# A nanobody against a Streptomyces acetyltransferase

The surface our nanobody covers on this Streptomyces acetyltransferase is made mostly of strands, with acidic side chains lying among a lysine, a histidine and a leucine, and a tryptophan in an adjoining loop. All the structures and outcomes here are computed predictions, not measurements, and real binding may differ.

The target: MRKSYAAVLTAVMGAVAVVASTTPSYAAANPASICGSGYSVIDSEKVSNSPAATSYLLWNGSSNCVVTIRAIAGKATLMHAKLRVQGGSWKGDENDYTSYAGPVRAAANGTCVMWGGGINEASYTSGWEHCG

The starting binder: QVQLVESGGGSVQAGGSLRLSCAASGYTDNIERMAWFRQAPGKGDERVAVIFFDFESTNYADSVKGRFTISQDNAKNTVYLQMNSLKPEDTALYYCASKDPSDPSKTYSNWGQGTQVTVSS

Predicted starting complex, target first:
């Protein structure tokens, strides 16, 4: 099981006392559907607990894809997803989103990647990984 | 660590322009993003603009979209806030902050002291 830096623990957990919410809840978007045909999740990192959000790294046999997804969609909030192939520059997607940031895709055969994402002030950035 | 020093504040008439600078020094290699915040008297802090260094993305508060532009120099050690079409409600202490993702205990790792902007009618 892969574990990221303690940076994912920067999300200050307020006491979430909402026990029986009557507000609409939206199911989390599916990372494979967002990234497209042939992609499977190969890594993930929870980037925030409040609001809950996870960055996902996916692979389709030739390219990586990154998405950052809120567990529950809500008010548009600053989110990002990012991906860097070794030897290249960062690619990213950042805006005020209700549900997810990304997909961010790059071909990565035979090289390492860094990846990550964030919501509000909470973020995760990997080291060089998945060097295949 | 990282030190941030703002400059360029001052007084200006409504409709005018100012350009703020935030110079970063020290160990700047790990800066993920920098932001401009403002605090008006009797109000909480507002994040006015943010720039992500990794992939050169910018974002703005709705109150300033179309009027303010955040940018950086080629060395990425200084960020600017170009403020156009200023209004009296833009009067505030403006300060910059930087995020180092290796410090998970803080929302922003470093903060500047601020520069005052006053917009008169």
């Amino acid at each position: 099981m892969r574990k990221s830096y303690a940076a994912v623990l920067t999300a200050v957990m307020g006491a979430v006392a909402v026990v029986a919410s009557t507000t609409p809840s939206y199911a989390a978007a599916n990372p494979a559907s967002i990234c497209g045909s042939g992609y499977s999740v190969i890594d993930s990192e929870k980037v925030s607990n409040s609001p809950a959000a996870t960055s996902y790294l996916l692979w389709n046999g030739s390219s990586n894809c990154v998405v950052t997804i809120r567990a529950i969609a809500g008010k548009a909030t600053l989110m990002h997803a990012k991906l860097r192939v070794q030897g290249g520059s960062w690619k990213g997607d950042e805006n005020d989103y209700t549900s997810y940031a990304g997909p961010v895709r790059a071909a990565a055969n035979g090289t390492c990647v860094m990846w990550g994402g964030g919501i509000n002030e909470a973020s995760y950035t990997s080291g060089w990984e998945h060097c295949g | 660590q990282v030190q941030l020093v703002e400059s360029g504040g001052g007084s200006v008439q409504a409709g005018g322009s100012l350009r703020l600078s935030c110079a970063a020094s020290g160990y700047t290699d790990n800066i993920e993003r920098m932001a401009w915040f403002r605090q008006a008297p009797g109000k909480g802090d507002e994040r006015v603009a943010v720039i992500f260094f990794d992939f050169e993305s910018t974002n703005y508060a709705d109150s300033v979209k179309g009027r303010f532009t955040i940018s950086q120099d080629n060395a990425k050690n200084t960020v600017y806030l170009q403020m156009n079409s200023l209004k009296p409600e833009d009067t505030a202490l403006y300060y910059c902050a930087s995020k180092d993702p290796s410090d998970p205990s803080k929302t922003y790792s470093n903060w500047g002291q601020g520069t005052q902007v006053t917009v008169s009618s």

Residues are numbered sequentially along each chain, not by an antibody scheme. Each step alters the baseline, the best binder so far.

## S109N

We begin in CDR3, where Ser109 has no steady contact with the target. With asparagine, predicted affinity falls. No reliable pose emerges, and the contacts do not explain why.

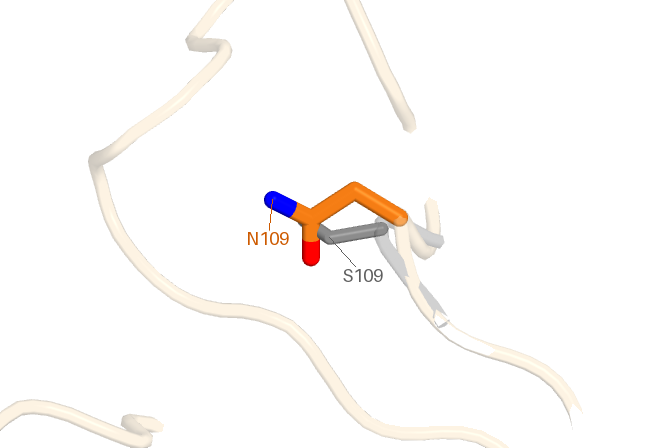
S109N laid onto the earlier pose, with the old side chain gray and the new one orange; target residues, blue elsewhere, are too distant to appear. These views use one predicted model apiece and draw its polar contacts as dashes; only those that persist from model to model count as bonds in the text.

## S57I

Ser57, in CDR2, hydrogen-bonds to the target's Glu94. Isoleucine here is expected to hurt. The binder's placement becomes uncertain, plausibly because a hydrocarbon side chain cannot supply that bond.

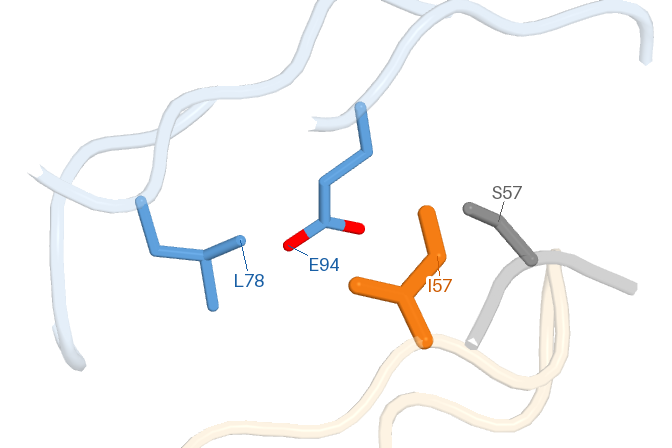
S57I beside the target's Leu78 and Glu94.

## D54L

Asp54, also in CDR2, forms a salt bridge with the target's Lys82 and rests against its Trp90. Predicted binding is weaker with leucine. The pose is unresolved, but losing the negative charge is a likely cause.

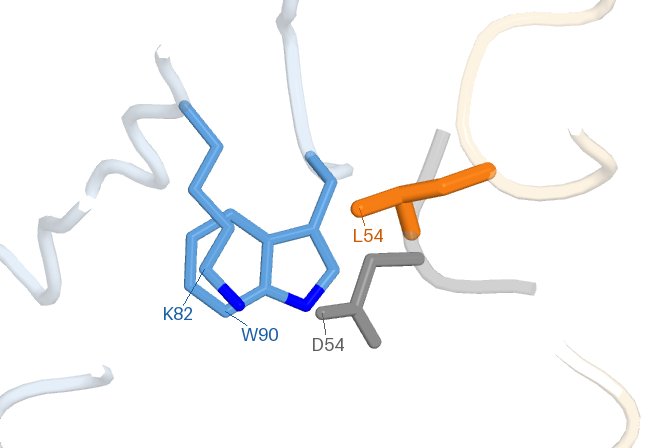
D54L with the target's Lys82 and Trp90.

## D54E/Y108F

Now that same acid is lengthened, while Tyr108 in CDR3, which packs against and hydrogen-bonds to the target's Glu121, loses its hydroxyl. The pair is predicted to be damaging. There is no dependable pose, and either substitution could be responsible.

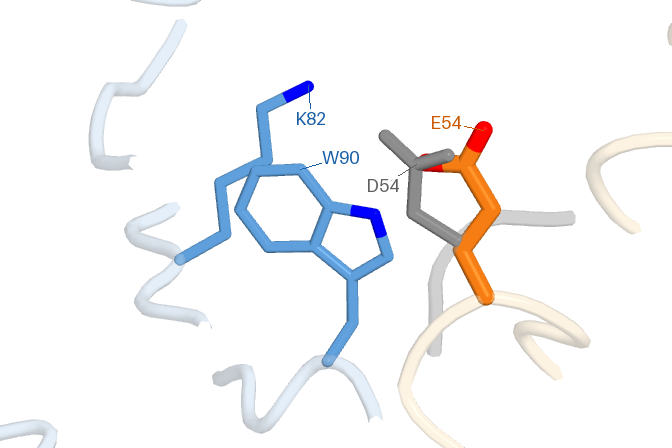
D54E near the target's Lys82 and Trp90.

## N59R/P104F

Asn59 in CDR2 lies against the target's Leu78, and Pro104 in CDR3 against its Ala6. With arginine and phenylalanine in their places, predicted affinity falls. The complex is not confidently modelled; perhaps one of the larger side chains crowds the interface.

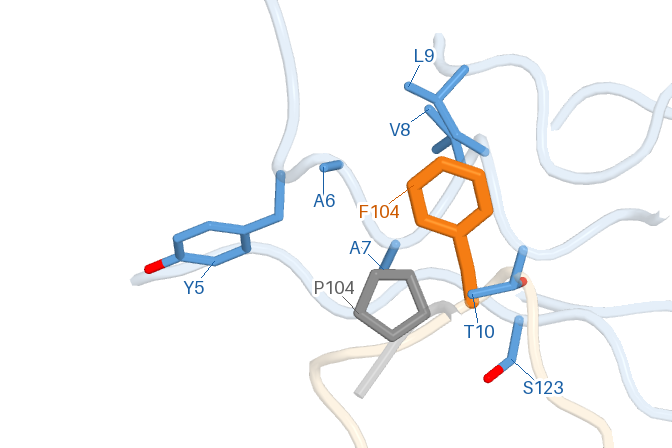
P104F laid onto the earlier pose, near target residues Tyr5 through Thr10 and Ser123.

## P101S/Y108R

Still working from the starting binder, we change two CDR3 residues: Pro101, which grazes the target's Thr125, and Tyr108, a partner of its Glu121. Predicted affinity rises sharply, and this becomes the baseline.

Ser101 still only grazes Thr125, and Arg108 has no steady partner. The gains appear in CDR2, where Val50 meets the target's Leu78 and Asn59 hydrogen-bonds to its Glu94 and Asp96. An altered CDR3 may let the whole binder sit better, though we cannot credit either substitution alone.

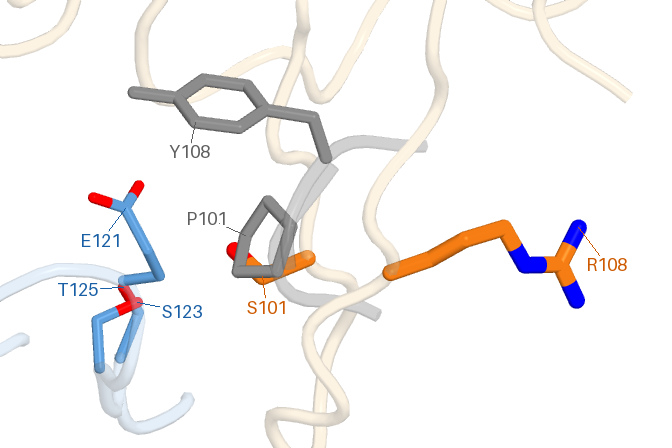
P101S/Y108R with the target's Glu121, Ser123 and Thr125.

## F55Y/S105D

Phe55 in CDR2 nestles among the target's His80, Lys82, Trp90, Lys91, Gly92 and Glu94, while Ser105 in CDR3 hydrogen-bonds to the backbone of its Thr125. With tyrosine and aspartate, we expect a much weaker binder. No clear pose is found. The extra hydroxyl may not fit, or the new charge may sit poorly beside the target's backbone.

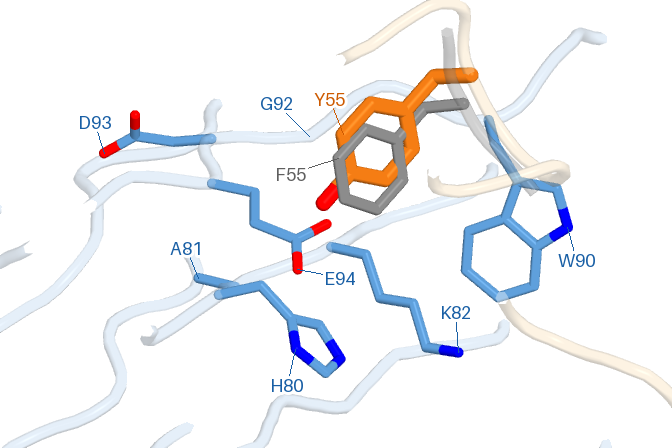
F55Y among target residues including His80, Lys82, Trp90 and Glu94.

## F52K/K99N

Phe52 in CDR2 covers the target's Leu78, His80 and Glu94; Lys99 in CDR3 touches its Glu121 and bonds to that residue's backbone. Substituting both is predicted to be severely damaging. The placement is unreliable, possibly because lysine puts a charge where a flat ring had packed, although the change at 99 could also contribute.

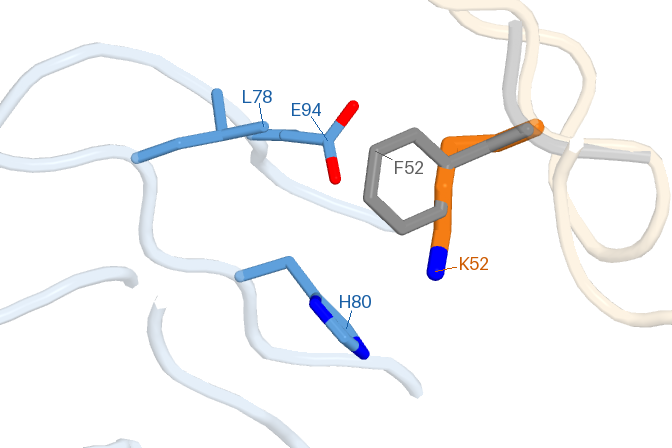
F52K against the target's Leu78, His80 and Glu94.

## F55R

Here Phe55 alone changes, to arginine, within its patch around the target's His80, Lys82 and Trp90. Predicted affinity falls steeply. No convincing pose remains, which suggests that a flexible cation near Lys82 is a poor replacement for an aromatic ring.

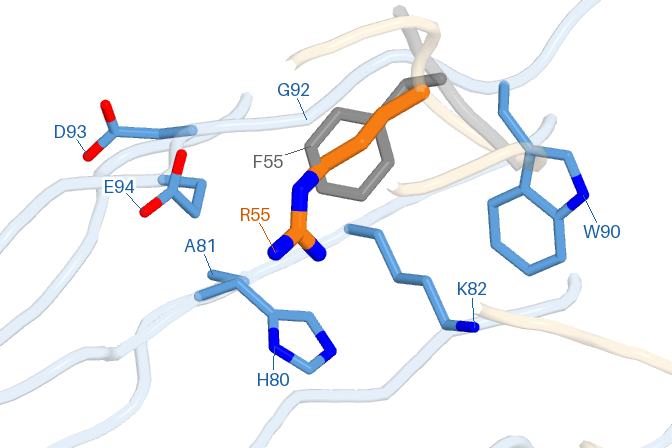
F55R laid onto the earlier pose, near the target's His80, Lys82, Trp90 and Glu94.

## N59K/S105H

In this baseline, Asn59 touches the target's Leu78 and bonds to its Glu94 and Asp96, while Ser105 holds the backbone of its Thr125. Lysine and histidine are expected to hurt badly. The pose is uncertain. Lysine might seem suited to two acids, but it could be too long to reproduce the amide's bonds, and histidine may add its own cost.

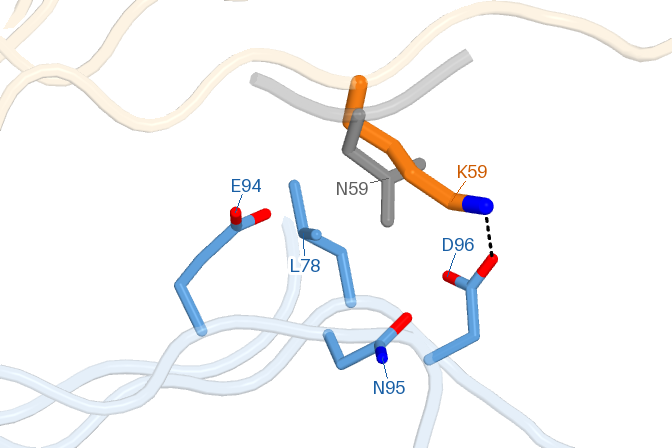
N59K with the target's Leu78, Glu94, Asn95 and Asp96.

## N59K/S105L

Lysine again replaces Asn59 at the target's two acids, now with leucine replacing Ser105 beside its Thr125. Predicted binding is much weaker, once more without a trustworthy pose. The shared lysine is a suspect, but both variants also enlarge position 105.

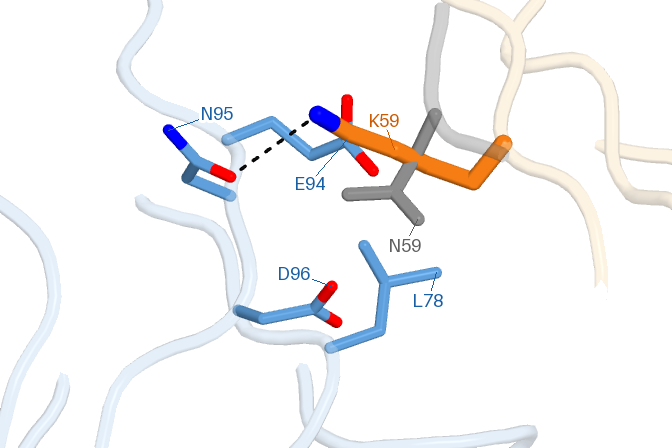
N59K facing the target's Glu94 and Asp96, with Leu78 and Asn95 nearby.

## N30S/R33M

In CDR1, Asn30 has no steady partner, whereas Arg33 hydrogen-bonds to the target's backbone at Asn120 and Glu121. With serine and methionine, predicted affinity falls a long way. The binder cannot be placed with confidence, and methionine's inability to donate those bonds is the likelier explanation.

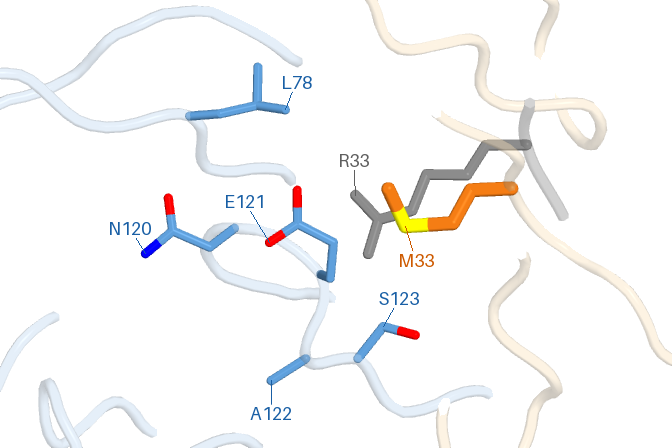
R33M near the target's Leu78 and Asn120 through Ser123.

## S101V/T107G

Back in CDR3, Ser101 brushes the target's Thr125 and Thr107 rests on its Ser123. Valine and glycine together are predicted to be advantageous, and we carry both forward.

Val101 packs against Thr125, while Gly107 makes no steady contact. Along the binder's loop, Asp103 reaches the target's Met114, Pro104 meets its Ser126, and Lys106 forms a salt bridge with its Glu45, though Lys99 stops packing against its Glu121. Valine's added surface and glycine's flexibility may together help the loop settle.

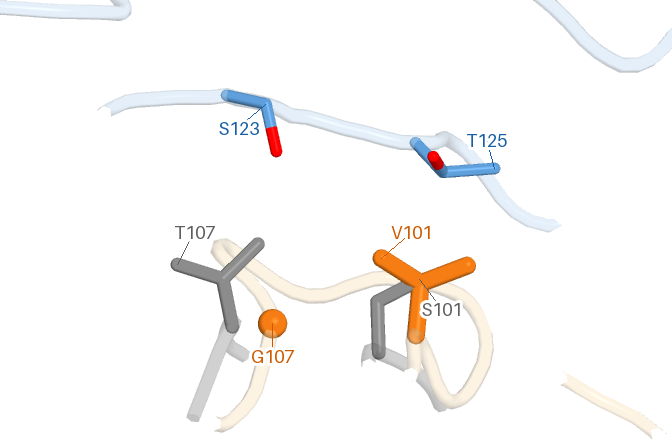
S101V/T107G beside the target's Ser123 and Thr125.

## N59S/S105Y

Next, Asn59, bonded to the target's Glu94 and Asp96, shrinks, and Ser105, paired backbone to backbone with its Thr125, grows. The result is expected to be a far weaker binder. Ser59 keeps only the Glu94 bond, Tyr105 has no steady contact, and the binder's Asp103 leaves the target's Met114 and Gly127. Both CDR2 and CDR3 seem to loosen.

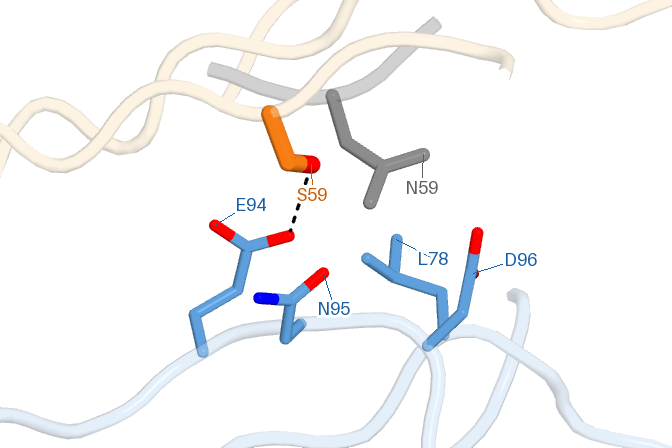
N59S with the target's Leu78, Glu94, Asn95 and Asp96.

## K99Y/S102Y

Lys99 bonds to the backbone of the target's Glu121, and Ser102, also in CDR3, skims its Thr125. With two tyrosines, predicted affinity falls sharply. The rings do pack, against the target's Glu121 and Ser123 respectively, but the binder's Asn59 trades its bonds to the target's Glu94 and Asp96 for one to Asn95. Local packing may come at the price of shifting CDR2.

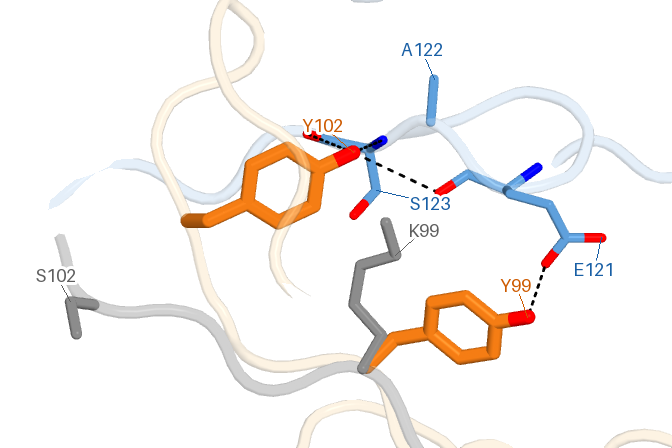
K99Y/S102Y by the target's Glu121, Ala122 and Ser123, with the old binder laid onto the new pose.

## R33M/D103S

Arg33 holds the target's backbone at Asn120 and Glu121, and Asp103 lies against its Met114 and Gly127. Methionine and serine here are expected to hurt greatly. No reliable pose results. Losing arginine's hydrogen bonds is again a plausible cause, though again it is not isolated.

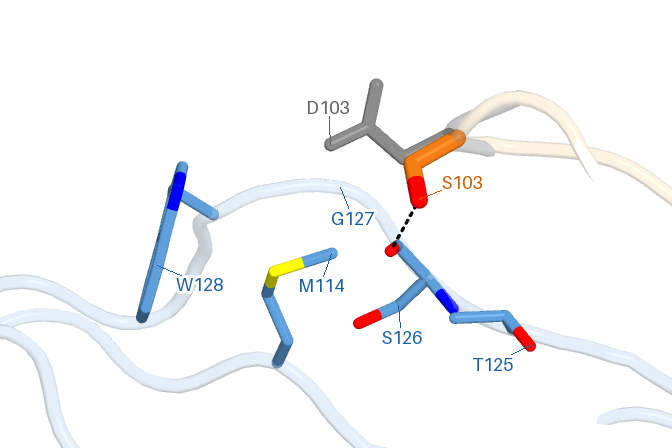
D103S near the target's Met114 and Thr125 through Trp128.

## R33H/S105G

Histidine now replaces Arg33 at that same target loop, and glycine replaces Ser105 opposite the target's Thr125. Predicted binding is weaker. Gly105 preserves the backbone bond, but His33 scarcely reaches the target's Glu121, and the salt bridges to its Lys82 and Glu45 disappear. Histidine is probably too short to stand in for arginine.

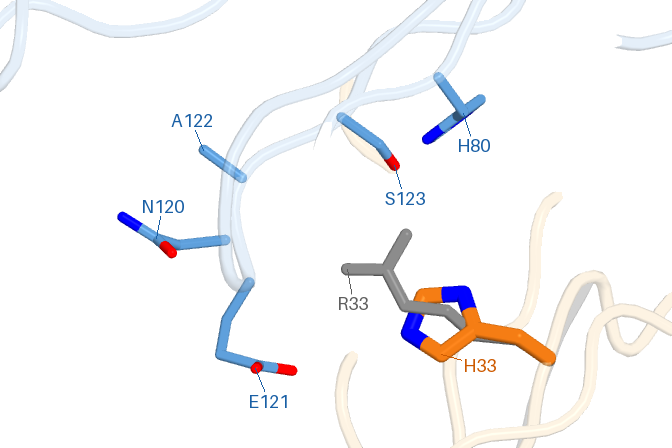
R33H with the target's His80 and Asn120 through Ser123.

## R108L

Arg108 in CDR3 has no steady contact with the target. Leucine in its place is expected to help, and this becomes the baseline.

Leu108 packs against the target's Glu121. Elsewhere, the binder's Glu32 and Arg33 gain bonds to the target's Thr125 and Ser123, and Phe55 regains its contact with the target's Trp90. In exchange, the binder's Arg33 and Lys99 give up bonds to the target's backbone at Asn120 and Glu121 respectively, and Val101 stops packing against its Thr125. A compact nonpolar side chain may fit well along the carbon stem of Glu121.

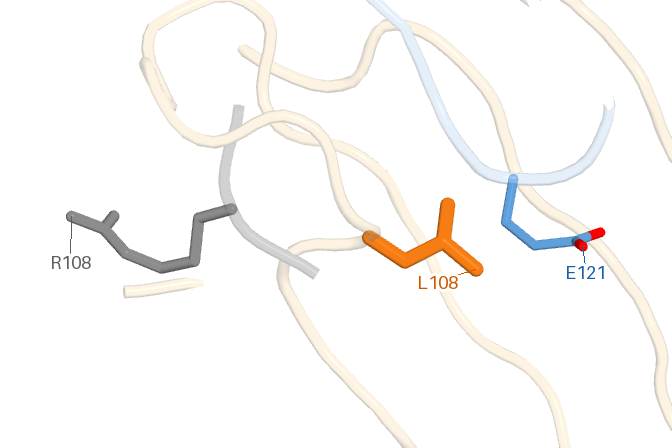
R108L against the target's Glu121, with the old binder laid onto the new pose.

## P101V/T107G/Y108L

These three net substitutions, all in CDR3, give the best design of the run, with much stronger predicted binding than the start and a confidently modelled interface.

Its sequence: QVQLVESGGGSVQAGGSLRLSCAASGYTDNIERMAWFRQAPGKGDERVAVIFFDFESTNYADSVKGRFTISQDNAKNTVYLQMNSLKPEDTALYYCASKDVSDPSKGLSNWGQGTQVTVSS

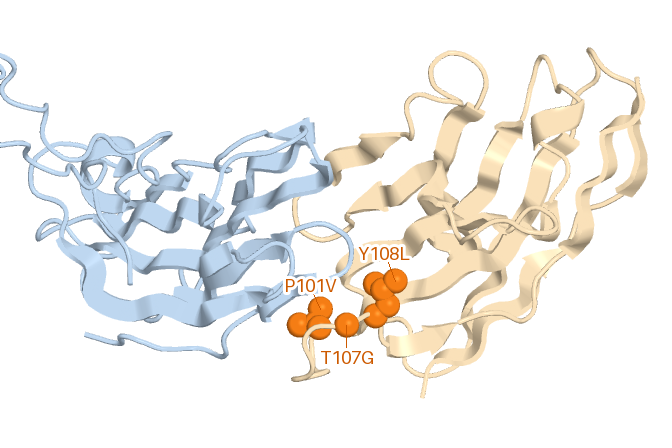
The whole final complex, target pale blue and binder pale orange, with the side chains of P101V/T107G/Y108L as orange spheres.

So what does this target want? The predictions favor an intact CDR2: aromatic rings at 52 and 55 over the target's His80 and Glu94, aspartate at 54 facing its Lys82, and small hydrogen-bonding side chains, Ser57 and Asn59, at its Glu94 and Asp96 patch. The evidence is cleanest for 54, 55 and 57, each of which was changed alone.

Around that core, the favored binder pairs charges: its Glu32, Arg47, Lys65 and Lys106 meet the target's Lys82, Glu121, Asp96 and Glu45, respectively. It also keeps a long hydrogen-bond donor at 33, and in CDR3 combines valine at 101, glycine at 107 and leucine at 108.

The predictions argue against replacing the CDR2 rings with positive charges, or the polar residues at 54 and 57 with hydrocarbons. More tentatively, since the substitutions came in pairs, they disfavor replacing Arg33 or Asn59, and adding bulk at 99, 102 or 105.